Biochemist: The binder covers a helical, largely hydrophobic surface of alkyl hydroperoxide reductase from Cytophagia, with polar and basic residues at its edges.

The target sequence is: MNSPQTPQNIFPNWIRGLLLAATAYNILWGILIGWFPETFYQWVTETKNAAPSIIEWQGKAVLAMAAAYLACAIHPGKFWYLAFFGALTKLGGGIWFYYTILEQEVGKKGIFHLLMNDAIWIPFFVFIGFRALAYKKAKREMPPEEPA

The starting 73-residue minibinder is: SEPEKVFKELMSIYDDFDAALSEVQKKIEDAIDAAGGDDEDDKLQAVSIFANGARFLVLILLLVYYVYFVLFN

Predicted starting complex, target first:
């Protein structure tokens, strides 16, 4: 009935568009966290405590991942694996943030941060990574184009 | 209800954005077609990628607002 599930290209235009949106989103949050760490920290923890210096570095790491998503969108054949790295970073970063920054004391703002900056992105990046693997496998298993 | 009203307003904002973006996209694609050249297909692909990117970004930002509204109202 339906055509095989083998992808015809490594990333269609909508996936590359999604990666560009992830790039822009991480730039916005990376700037907020990295250059306004006191504001971000006090907001997300719902406290007036001084931000640890690690928050500034968290913002820089978020910006670095924006560059990774951009590379993945621009040159998917070369950088497709960065989708998996993105999923791991979101998962590991979210767990780290929950235990280290929120100290297991999640309010509504902590939930919002973990949900909108980490959790919702993980399934997309996992899907994108496995799609790239399926394409690579299918391409490796193609018969040679030239006859023997 | 308040969440339903906010959802409908956000859907309306997206529809207006999508309509405006589609109009701009068509003008850009028409200009690329009129100019021609060896890289016409690459340019059309780039336009599609950026347009999808803009649509997803707006959808995500509207979702961010909706989730924030639900959590804090």
């Amino acid at each position: 009935m339906n055509s095989p599930q083998t992808p015809q290209n490594i990333f269609p235009n909508w996936i590359r568009g999604l990666l560009l949106a992830a790039t822009a989103y991480n730039i916005l949050w990376g700037i907020l966290i990295g250059w306004f760490p006191e504001t971000f920290y006090q907001w997300v923890t719902e406290t007036k405590n001084a931000a640890p210096s690690i928050i500034e570095w968290q913002g820089k790491a978020v910006l670095a991942m924006a560059a990774a998503y951009l590379a993945c969108a621009i040159h998917p054949g070369k950088f497709w694996y960065l989708a998996f790295f993105g999923a791991l970073t979101k998962l590991g970063g979210g767990i780290w943030f929950y235990y280290t920054i929120l100290e297991q004391e999640v309010g509504k703002k902590g939930i919002f941060h973990l949900l909108m900056n980490d959790a919702i992105w993980i399934p997309f990046f996992v899907f994108i990574g496995f799609r790239a693997l399926a394409y690579k496998k299918a391409k490796r298993e193609m018969p040679p184009e030239e006859p023997a | 209800s308040e969440p339903e009203k906010v959802f409908k307003e956000l859907m309306s904002i997206y529809d207006d954005f999508d309509a405006a973006l589609s109009e701009v996209q068509k003008k850009i694609e028409d200009a690329i077609d009129a100019a021609g050249g060896d890289d016409e297909d690459d340019k059309l692909q780039a336009v599609s990628i950026f347009a999808n990117g803009a649509r997803f970004l707006v959808l995500i930002l509207l979702l961010v607002y909706y989730v924030y509204f639900v959590l804090f109202n």

How do they meet?

Structural biologist: The binder's second helix runs from the target's Asn13 and Arg16, across Leu18 and Tyr25, to Phe112 and Lys108. All structures and outcomes here come from computation, not measurement.

Biochemist: The binder's Ser48 hydrogen-bonds to the target's Asn13 and rests against it. Could Ser48Asp boost binding?

Structural biologist: Yes, predicted binding rises greatly, and this design becomes the incumbent, the best so far and the basis for further mutations. Asp48 makes the same contacts, so I can only infer that its charged carboxylate accepts a stronger hydrogen bond from Asn13.

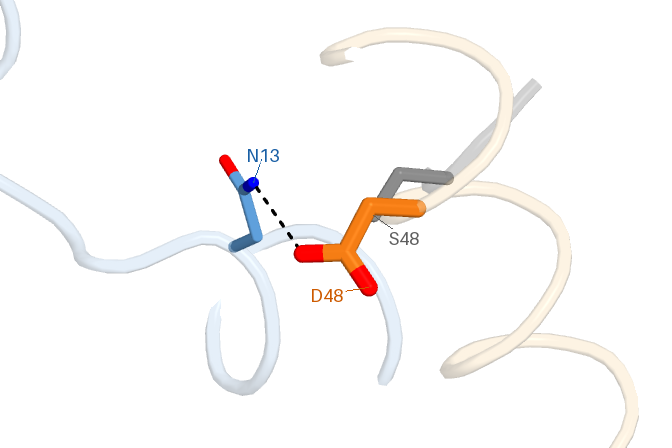
Ser48Asp beside the target's Asn13, with the old side chain gray, the new one orange and target residues blue. Throughout, dashed lines are the polar contacts of just the one model drawn; the text follows the consensus of the predictions, so the two can differ.

Biochemist: The binder's Gln45 also hydrogen-bonds to Asn13, while its Leu57 lies against the target's Ala24. What does Gln45Pro/Leu57Phe do to affinity?

Structural biologist: It lowers predicted affinity sharply. Pro45 only grazes Asn13, and Phe57 reaches the target's Leu28 as well as Ala24. Proline gives up the hydrogen bond and may disturb the helix, though the bulkier phenylalanine could share the blame.

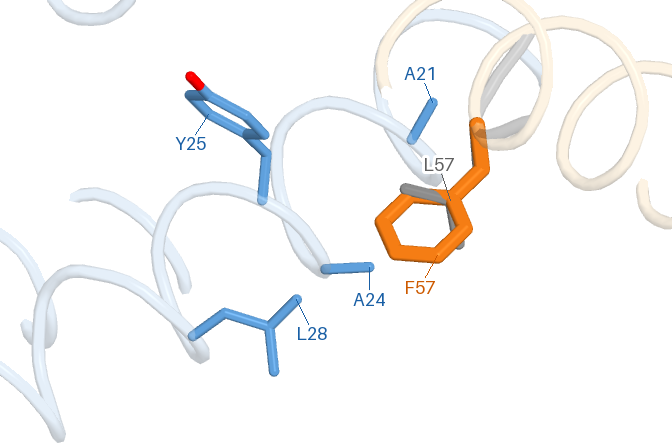
Leu57Phe with the target's Ala21, Ala24, Tyr25 and Leu28.

Biochemist: Phe56 leans on the target's Trp14 and Leu18. Leu71 meets its Phe112 and makes a backbone hydrogen bond to Lys108. Does Phe56Val/Leu71Ser improve recognition?

Structural biologist: No, predicted recognition is far worse. Val56 touches the target's Leu18 and Ala21, while Ser71 keeps the backbone bond but leaves Phe112. A small polar residue may suit that aromatic neighbourhood poorly, but the two effects aren't separated here.

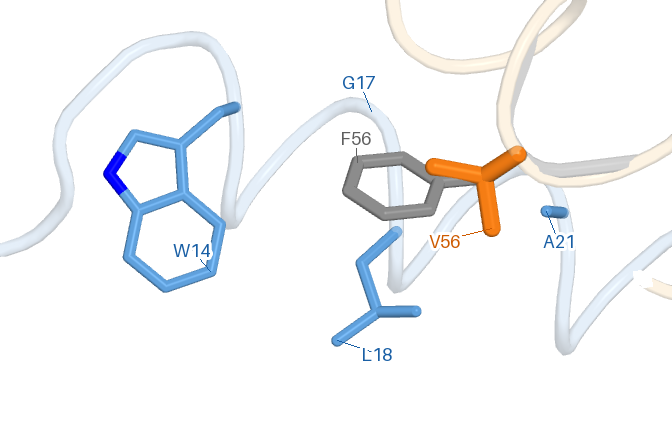
Phe56Val near the target's Trp14, Leu18 and Ala21.

Biochemist: Ile49 sits against the target's Asn13 and Arg16, and Phe56 against Trp14 and Leu18. Put simply, what happens to affinity with Ile49Gln/Phe56Met?

Structural biologist: It is predicted to fall steeply. The model can't place this binder reliably, so there are no trustworthy contacts to explain the loss.

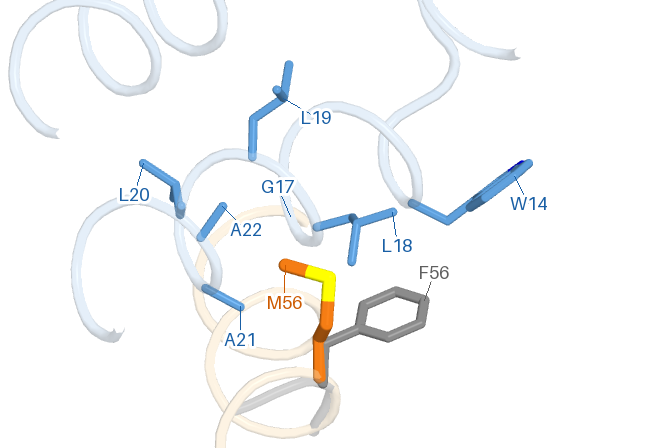
Phe56Met, overlaid on the incumbent's pose, near the target's Trp14, Leu18 and Ala21.

Biochemist: Ile49Tyr changes only that isoleucine beside Asn13 and Arg16. Does it tighten or loosen the modelled complex?

Structural biologist: It loosens the modelled complex. Tyr49 keeps both partners and adds the target's Leu20 and Ile74, so touching more doesn't guarantee a better fit. Perhaps the site prefers isoleucine's compact shape to a long ring.

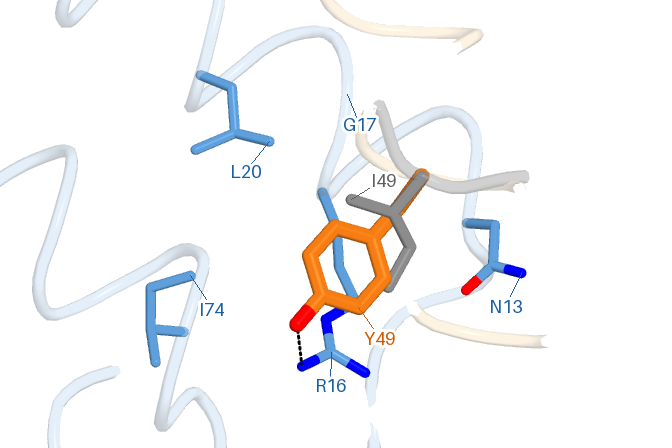
Ile49Tyr among the target's Asn13, Arg16, Leu20 and Ile74.

Biochemist: Gln45 bonds to the target's Asn13, and Leu71 engages its Lys108 and Phe112. Could Gln45Asn/Leu71Tyr strengthen binding?

Structural biologist: No, predicted binding stays about level, so the incumbent stands. Asn45 preserves the hydrogen bond, whereas Tyr71 merely brushes Lys108. Elsewhere, the binder gains a hydrogen bond from Tyr68 to the target's Trp43 and packing against Ala21 and Tyr25, but loses touch with Lys109. These shifts may cancel.

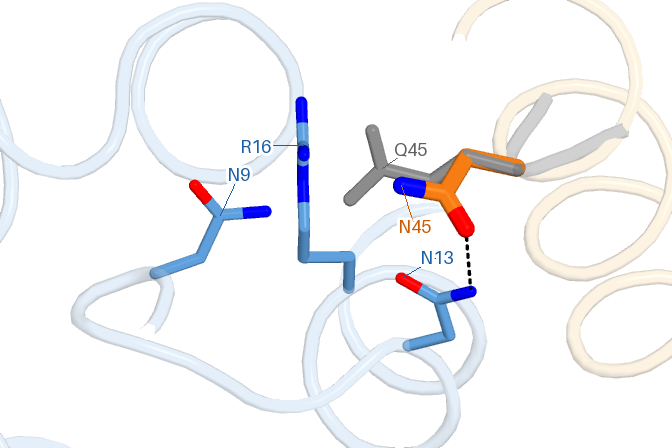
Gln45Asn beside the target's Asn9, Asn13 and Arg16.

Biochemist: Glu23, on the binder's first helix, has no lasting contact with the target, and Asn52 rests on the target's Trp14. What does Glu23Lys/Asn52Gln do to affinity?

Structural biologist: Nothing meaningful; computed affinity holds steady, and neither mutation is kept. Lys23 stays out of the interface and Gln52 still meets Trp14, so the longer amide apparently does the same job.

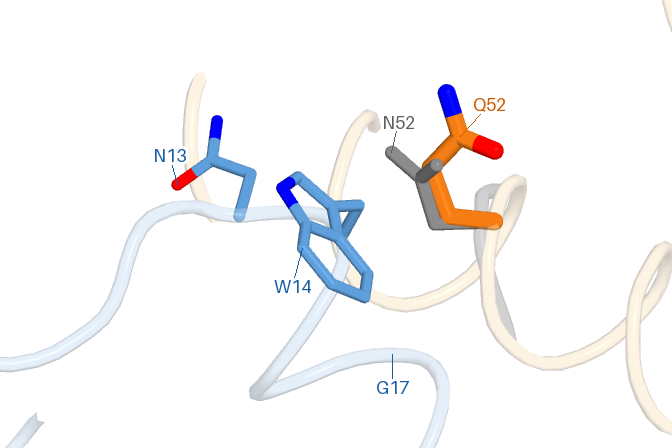
Asn52Gln with the target's Asn13, Trp14 and Gly17.

Biochemist: Does Phe56Ile alone, replacing the ring that meets the target's Trp14 and Leu18, improve recognition?

Structural biologist: No, predicted recognition is essentially unaffected. Ile56 touches Leu18 and Ala21, as valine did. The ring seems dispensable, which points to Leu71Ser as the likelier problem in Phe56Val/Leu71Ser.

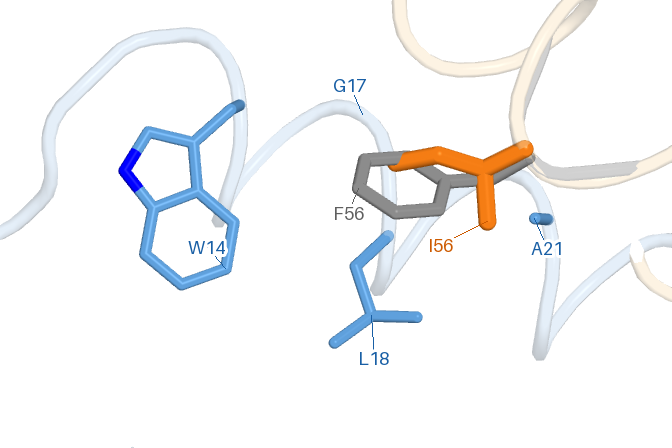
Phe56Ile near the target's Trp14, Leu18 and Ala21.

Biochemist: So Phe56 remains against Trp14 and Leu18, and the binder's Tyr68 lies on the target's Phe112. Where does Phe56Trp/Tyr68Val leave affinity?

Structural biologist: About where it was, by prediction, and the incumbent stays. Trp56 keeps both partners, hydrogen-bonds to the Trp14 backbone and reaches the target's Phe124. Val68 still meets Phe112. Either the added contacts are worth little, or shrinking Tyr68 offsets them.

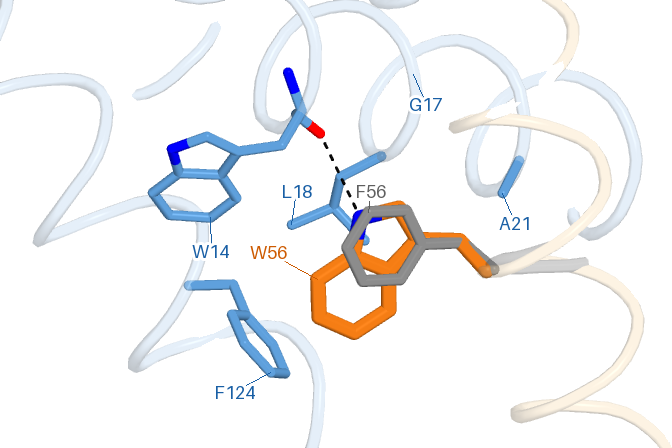
Phe56Trp among the target's Trp14, Leu18 and Phe124.

Biochemist: Tyr68 and Leu71 both touch the target's Phe112, and Leu71 has its backbone bond to Lys108. Does Tyr68Leu/Leu71Asp tighten or loosen the complex?

Structural biologist: The modelled complex is much looser. Leu68 holds on to Phe112, but Asp71 makes no stable contact, and the binder's Val67 loses the target's Phe112 and Met116. A carboxylate is costly to bury and may pull this end of the helix off the hydrophobic patch.

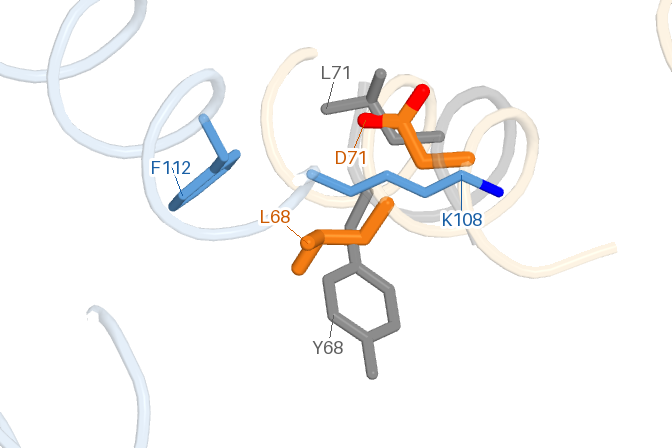
Tyr68Leu/Leu71Asp beside the target's Lys108 and Phe112.

Biochemist: The binder's Val24, in the first helix, has no regular target partner, while Phe56 has Trp14 and Leu18. Could Val24Ala/Phe56Ser boost binding?

Structural biologist: Yes, predicted binding improves, and both mutations join Asp48 in the incumbent. Ala24 stays off the target, and Ser56 touches only Leu18. However, the binder's Leu57 now reaches the target's Ala21, and Leu61 its Tyr25. Smaller side chains may let the helix settle better, though neither mutation can be credited alone.

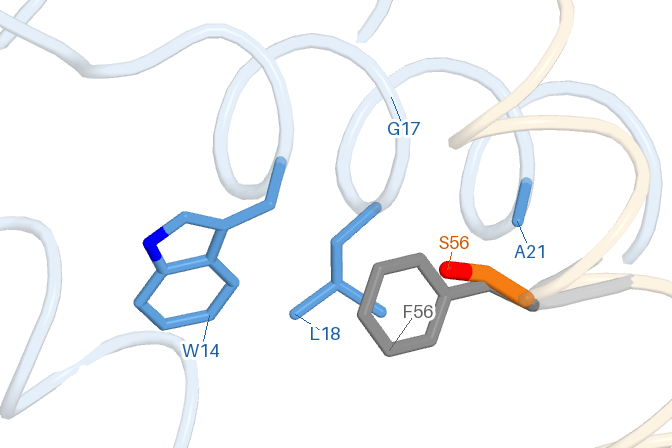
Phe56Ser near the target's Trp14, Leu18 and Ala21.

Biochemist: Gln45 still bonds to the target's Asn13, with Ile49 against Asn13 and Arg16. What does Gln45Thr/Ile49Leu do to affinity?

Structural biologist: It lowers expected affinity greatly. Thr45 loses steady contact, and Leu49 trades Asn13 for the target's Leu20 while keeping Arg16. Asp48 also stops packing against Asn13, and Ser56 against Leu18. The weakened hold on Asn13 is a plausible cause.

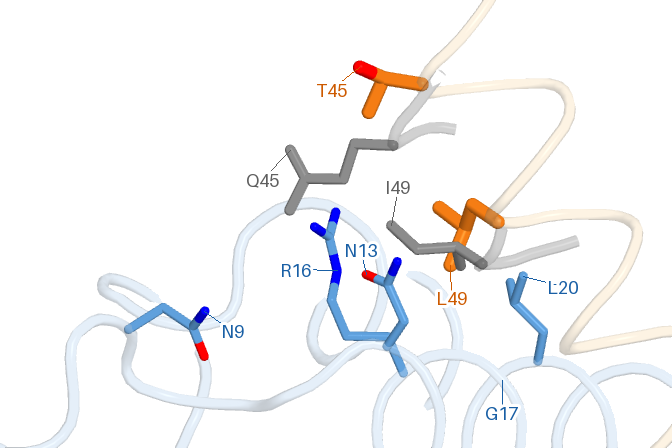
Gln45Thr/Ile49Leu with the target's Asn13, Arg16 and Leu20.

Biochemist: Gln45Ser/Tyr68Phe changes that same hydrogen-bonding glutamine and the tyrosine on the target's Phe112. Does it improve recognition?

Structural biologist: No, predicted recognition worsens. Ser45 scarcely reaches Asn13, and Phe68 only skims the target's Trp43 and Phe112. Serine is probably too short to make the bond, and the looser ring contact may contribute.

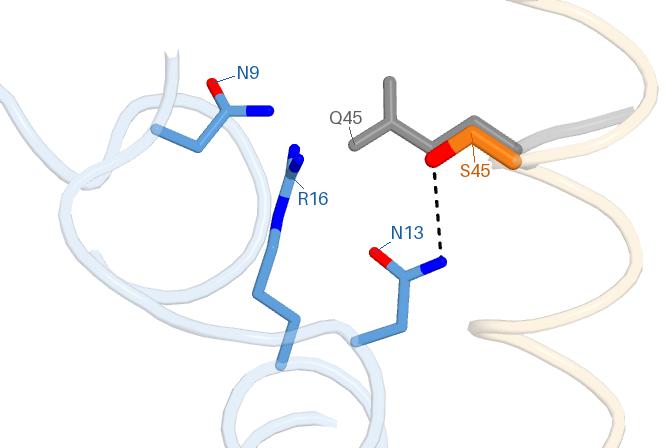
Gln45Ser beside the target's Asn9, Asn13 and Arg16.

Biochemist: Asp48 bonds to and presses against the target's Asn13, and Leu71 meets its Lys108 and Phe112. What happens to affinity with Asp48Tyr/Leu71Arg?

Structural biologist: Predicted affinity drops a long way. No dependable binding arrangement emerges, so contacts can't tell us why. Losing the carboxylate and putting a positive charge near Lys108 could both hurt.

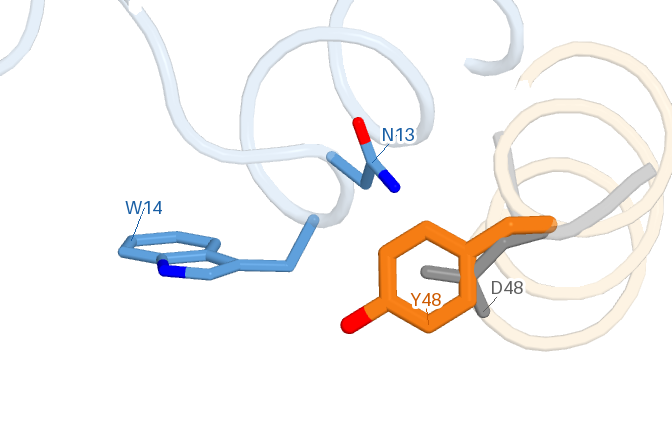
Asp48Tyr, overlaid on the incumbent's pose, beside the target's Asn13 and Trp14.

Biochemist: Gln45Tyr/Leu71Tyr replaces the glutamine bonded to Asn13 and the leucine at Lys108 and Phe112. Does the complex tighten or loosen?

Structural biologist: It loosens in the model. Tyr45 bonds to Asn13 and lies against it, while Tyr71 hardly touches Lys108. The binder's Phe72 shifts from the target's Lys109 to Ile111 and Phe112. Since Leu71Tyr was tolerated alongside Asn45, the bulk of Tyr45 is suspect, although that design came from an earlier incumbent.

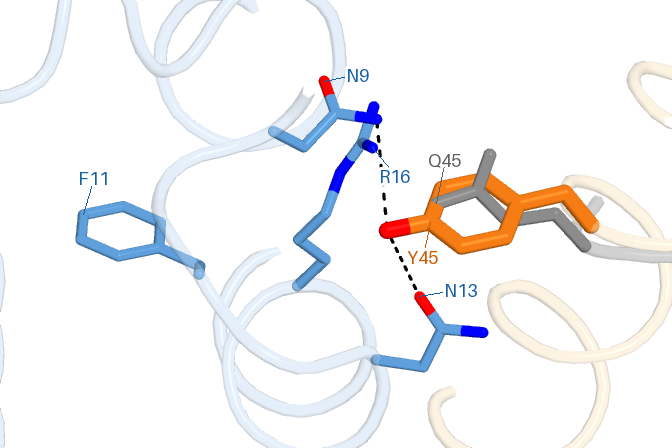
Gln45Tyr among the target's Asn9, Phe11, Asn13 and Arg16.

Biochemist: Val64 nestles among the target's Tyr25, Phe112 and Met116, and Phe72 lies along its Lys108 and Lys109. Could Val64Thr/Phe72Met strengthen binding?

Structural biologist: Yes, binding is predicted to strengthen, and this becomes the incumbent. Thr64 hydrogen-bonds to Tyr25 and still touches Phe112, Met72 keeps both lysines, and Tyr68 gains the target's Trp43. Threonine offers a hydroxyl on a valine-like frame, which may explain the gain, but methionine's share isn't isolated.

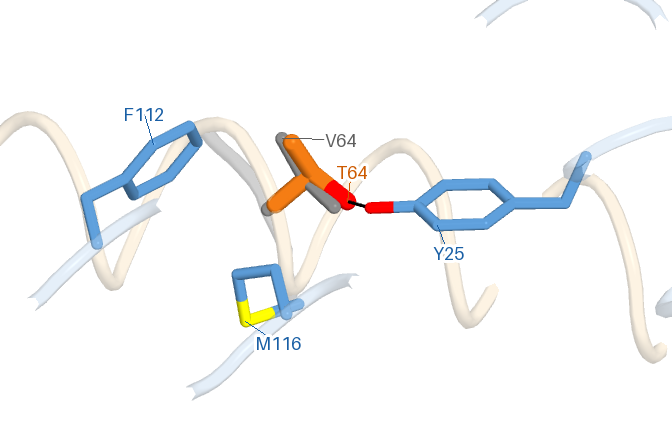
Val64Thr with the target's Tyr25, Phe112 and Met116.

Biochemist: Ile49 contacts the target's Asn13 and Arg16, and Ile60 its Tyr25 and Trp121. What does Ile49Glu/Ile60Gly do to affinity?

Structural biologist: It lowers computed affinity severely, and the binder's placement becomes uncertain. Reasoning from chemistry alone, glycine removes a side chain from two aromatic partners and destabilizes helices, while glutamate puts a charge where a hydrophobic group sat.

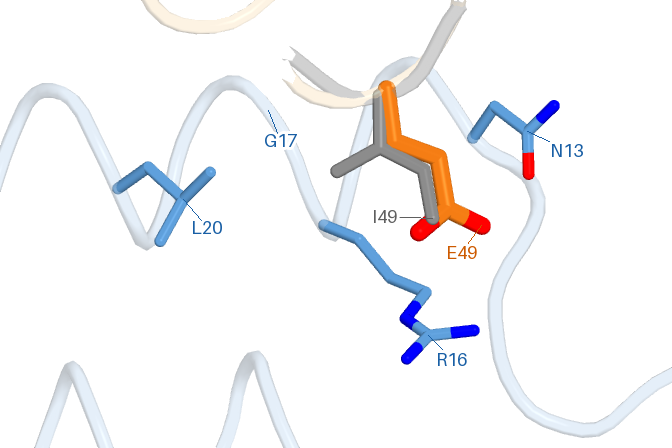
Ile49Glu, overlaid on the incumbent's pose, near the target's Asn13, Arg16 and Leu20.

Biochemist: Which design ranks highest overall?

Structural biologist: The one carrying Val24Ala/Ser48Asp/Phe56Ser/Val64Thr/Phe72Met. It is predicted to bind far better than the start, and its interface is modelled with confidence.

Its sequence is: SEPEKVFKELMSIYDDFDAALSEAQKKIEDAIDAAGGDDEDDKLQAVDIFANGARSLVLILLLTYYVYFVLMN

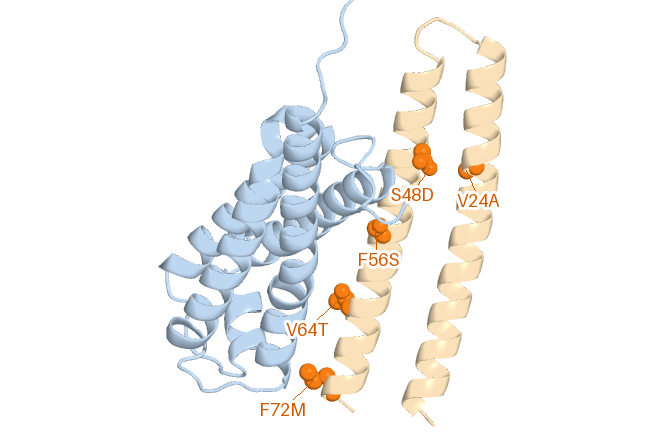
The whole final complex, with the target pale blue, the binder pale orange and side chains that differ from the start as orange spheres.

Biochemist: What does this target want from a binder?

Structural biologist: The predictions favor a helix with a polar grip at one end and a mostly hydrophobic face beyond it. Around the target's Asn13, they favor aspartate at binder position 48, the only gain traced to a single mutation, along with an amide at 45 and isoleucine at 49. Every design replacing that isoleucine fares worse, although only tyrosine appears alone.

Along the middle, the binder's Leu57, Ile60, Leu61, Leu63 and Val67 cover the target's Ala21, Ala24, Tyr25, Phe112, Met116 and Trp121, though none is varied by itself. Position 56 needs no large ring, and serine there is favored together with Ala24 in the binder. Threonine at 64, bonding to Tyr25, is favored together with methionine at 72. At 71, leucine suits the target's Phe112, and tyrosine is at best tolerated.

The paired mutations argue, less directly, against serine or a charge at 71, glycine at 60, tyrosine at 48, and residues at 45 that give up the bond to Asn13. Adding bulk merely to touch more of the target brings no reliable predicted gain.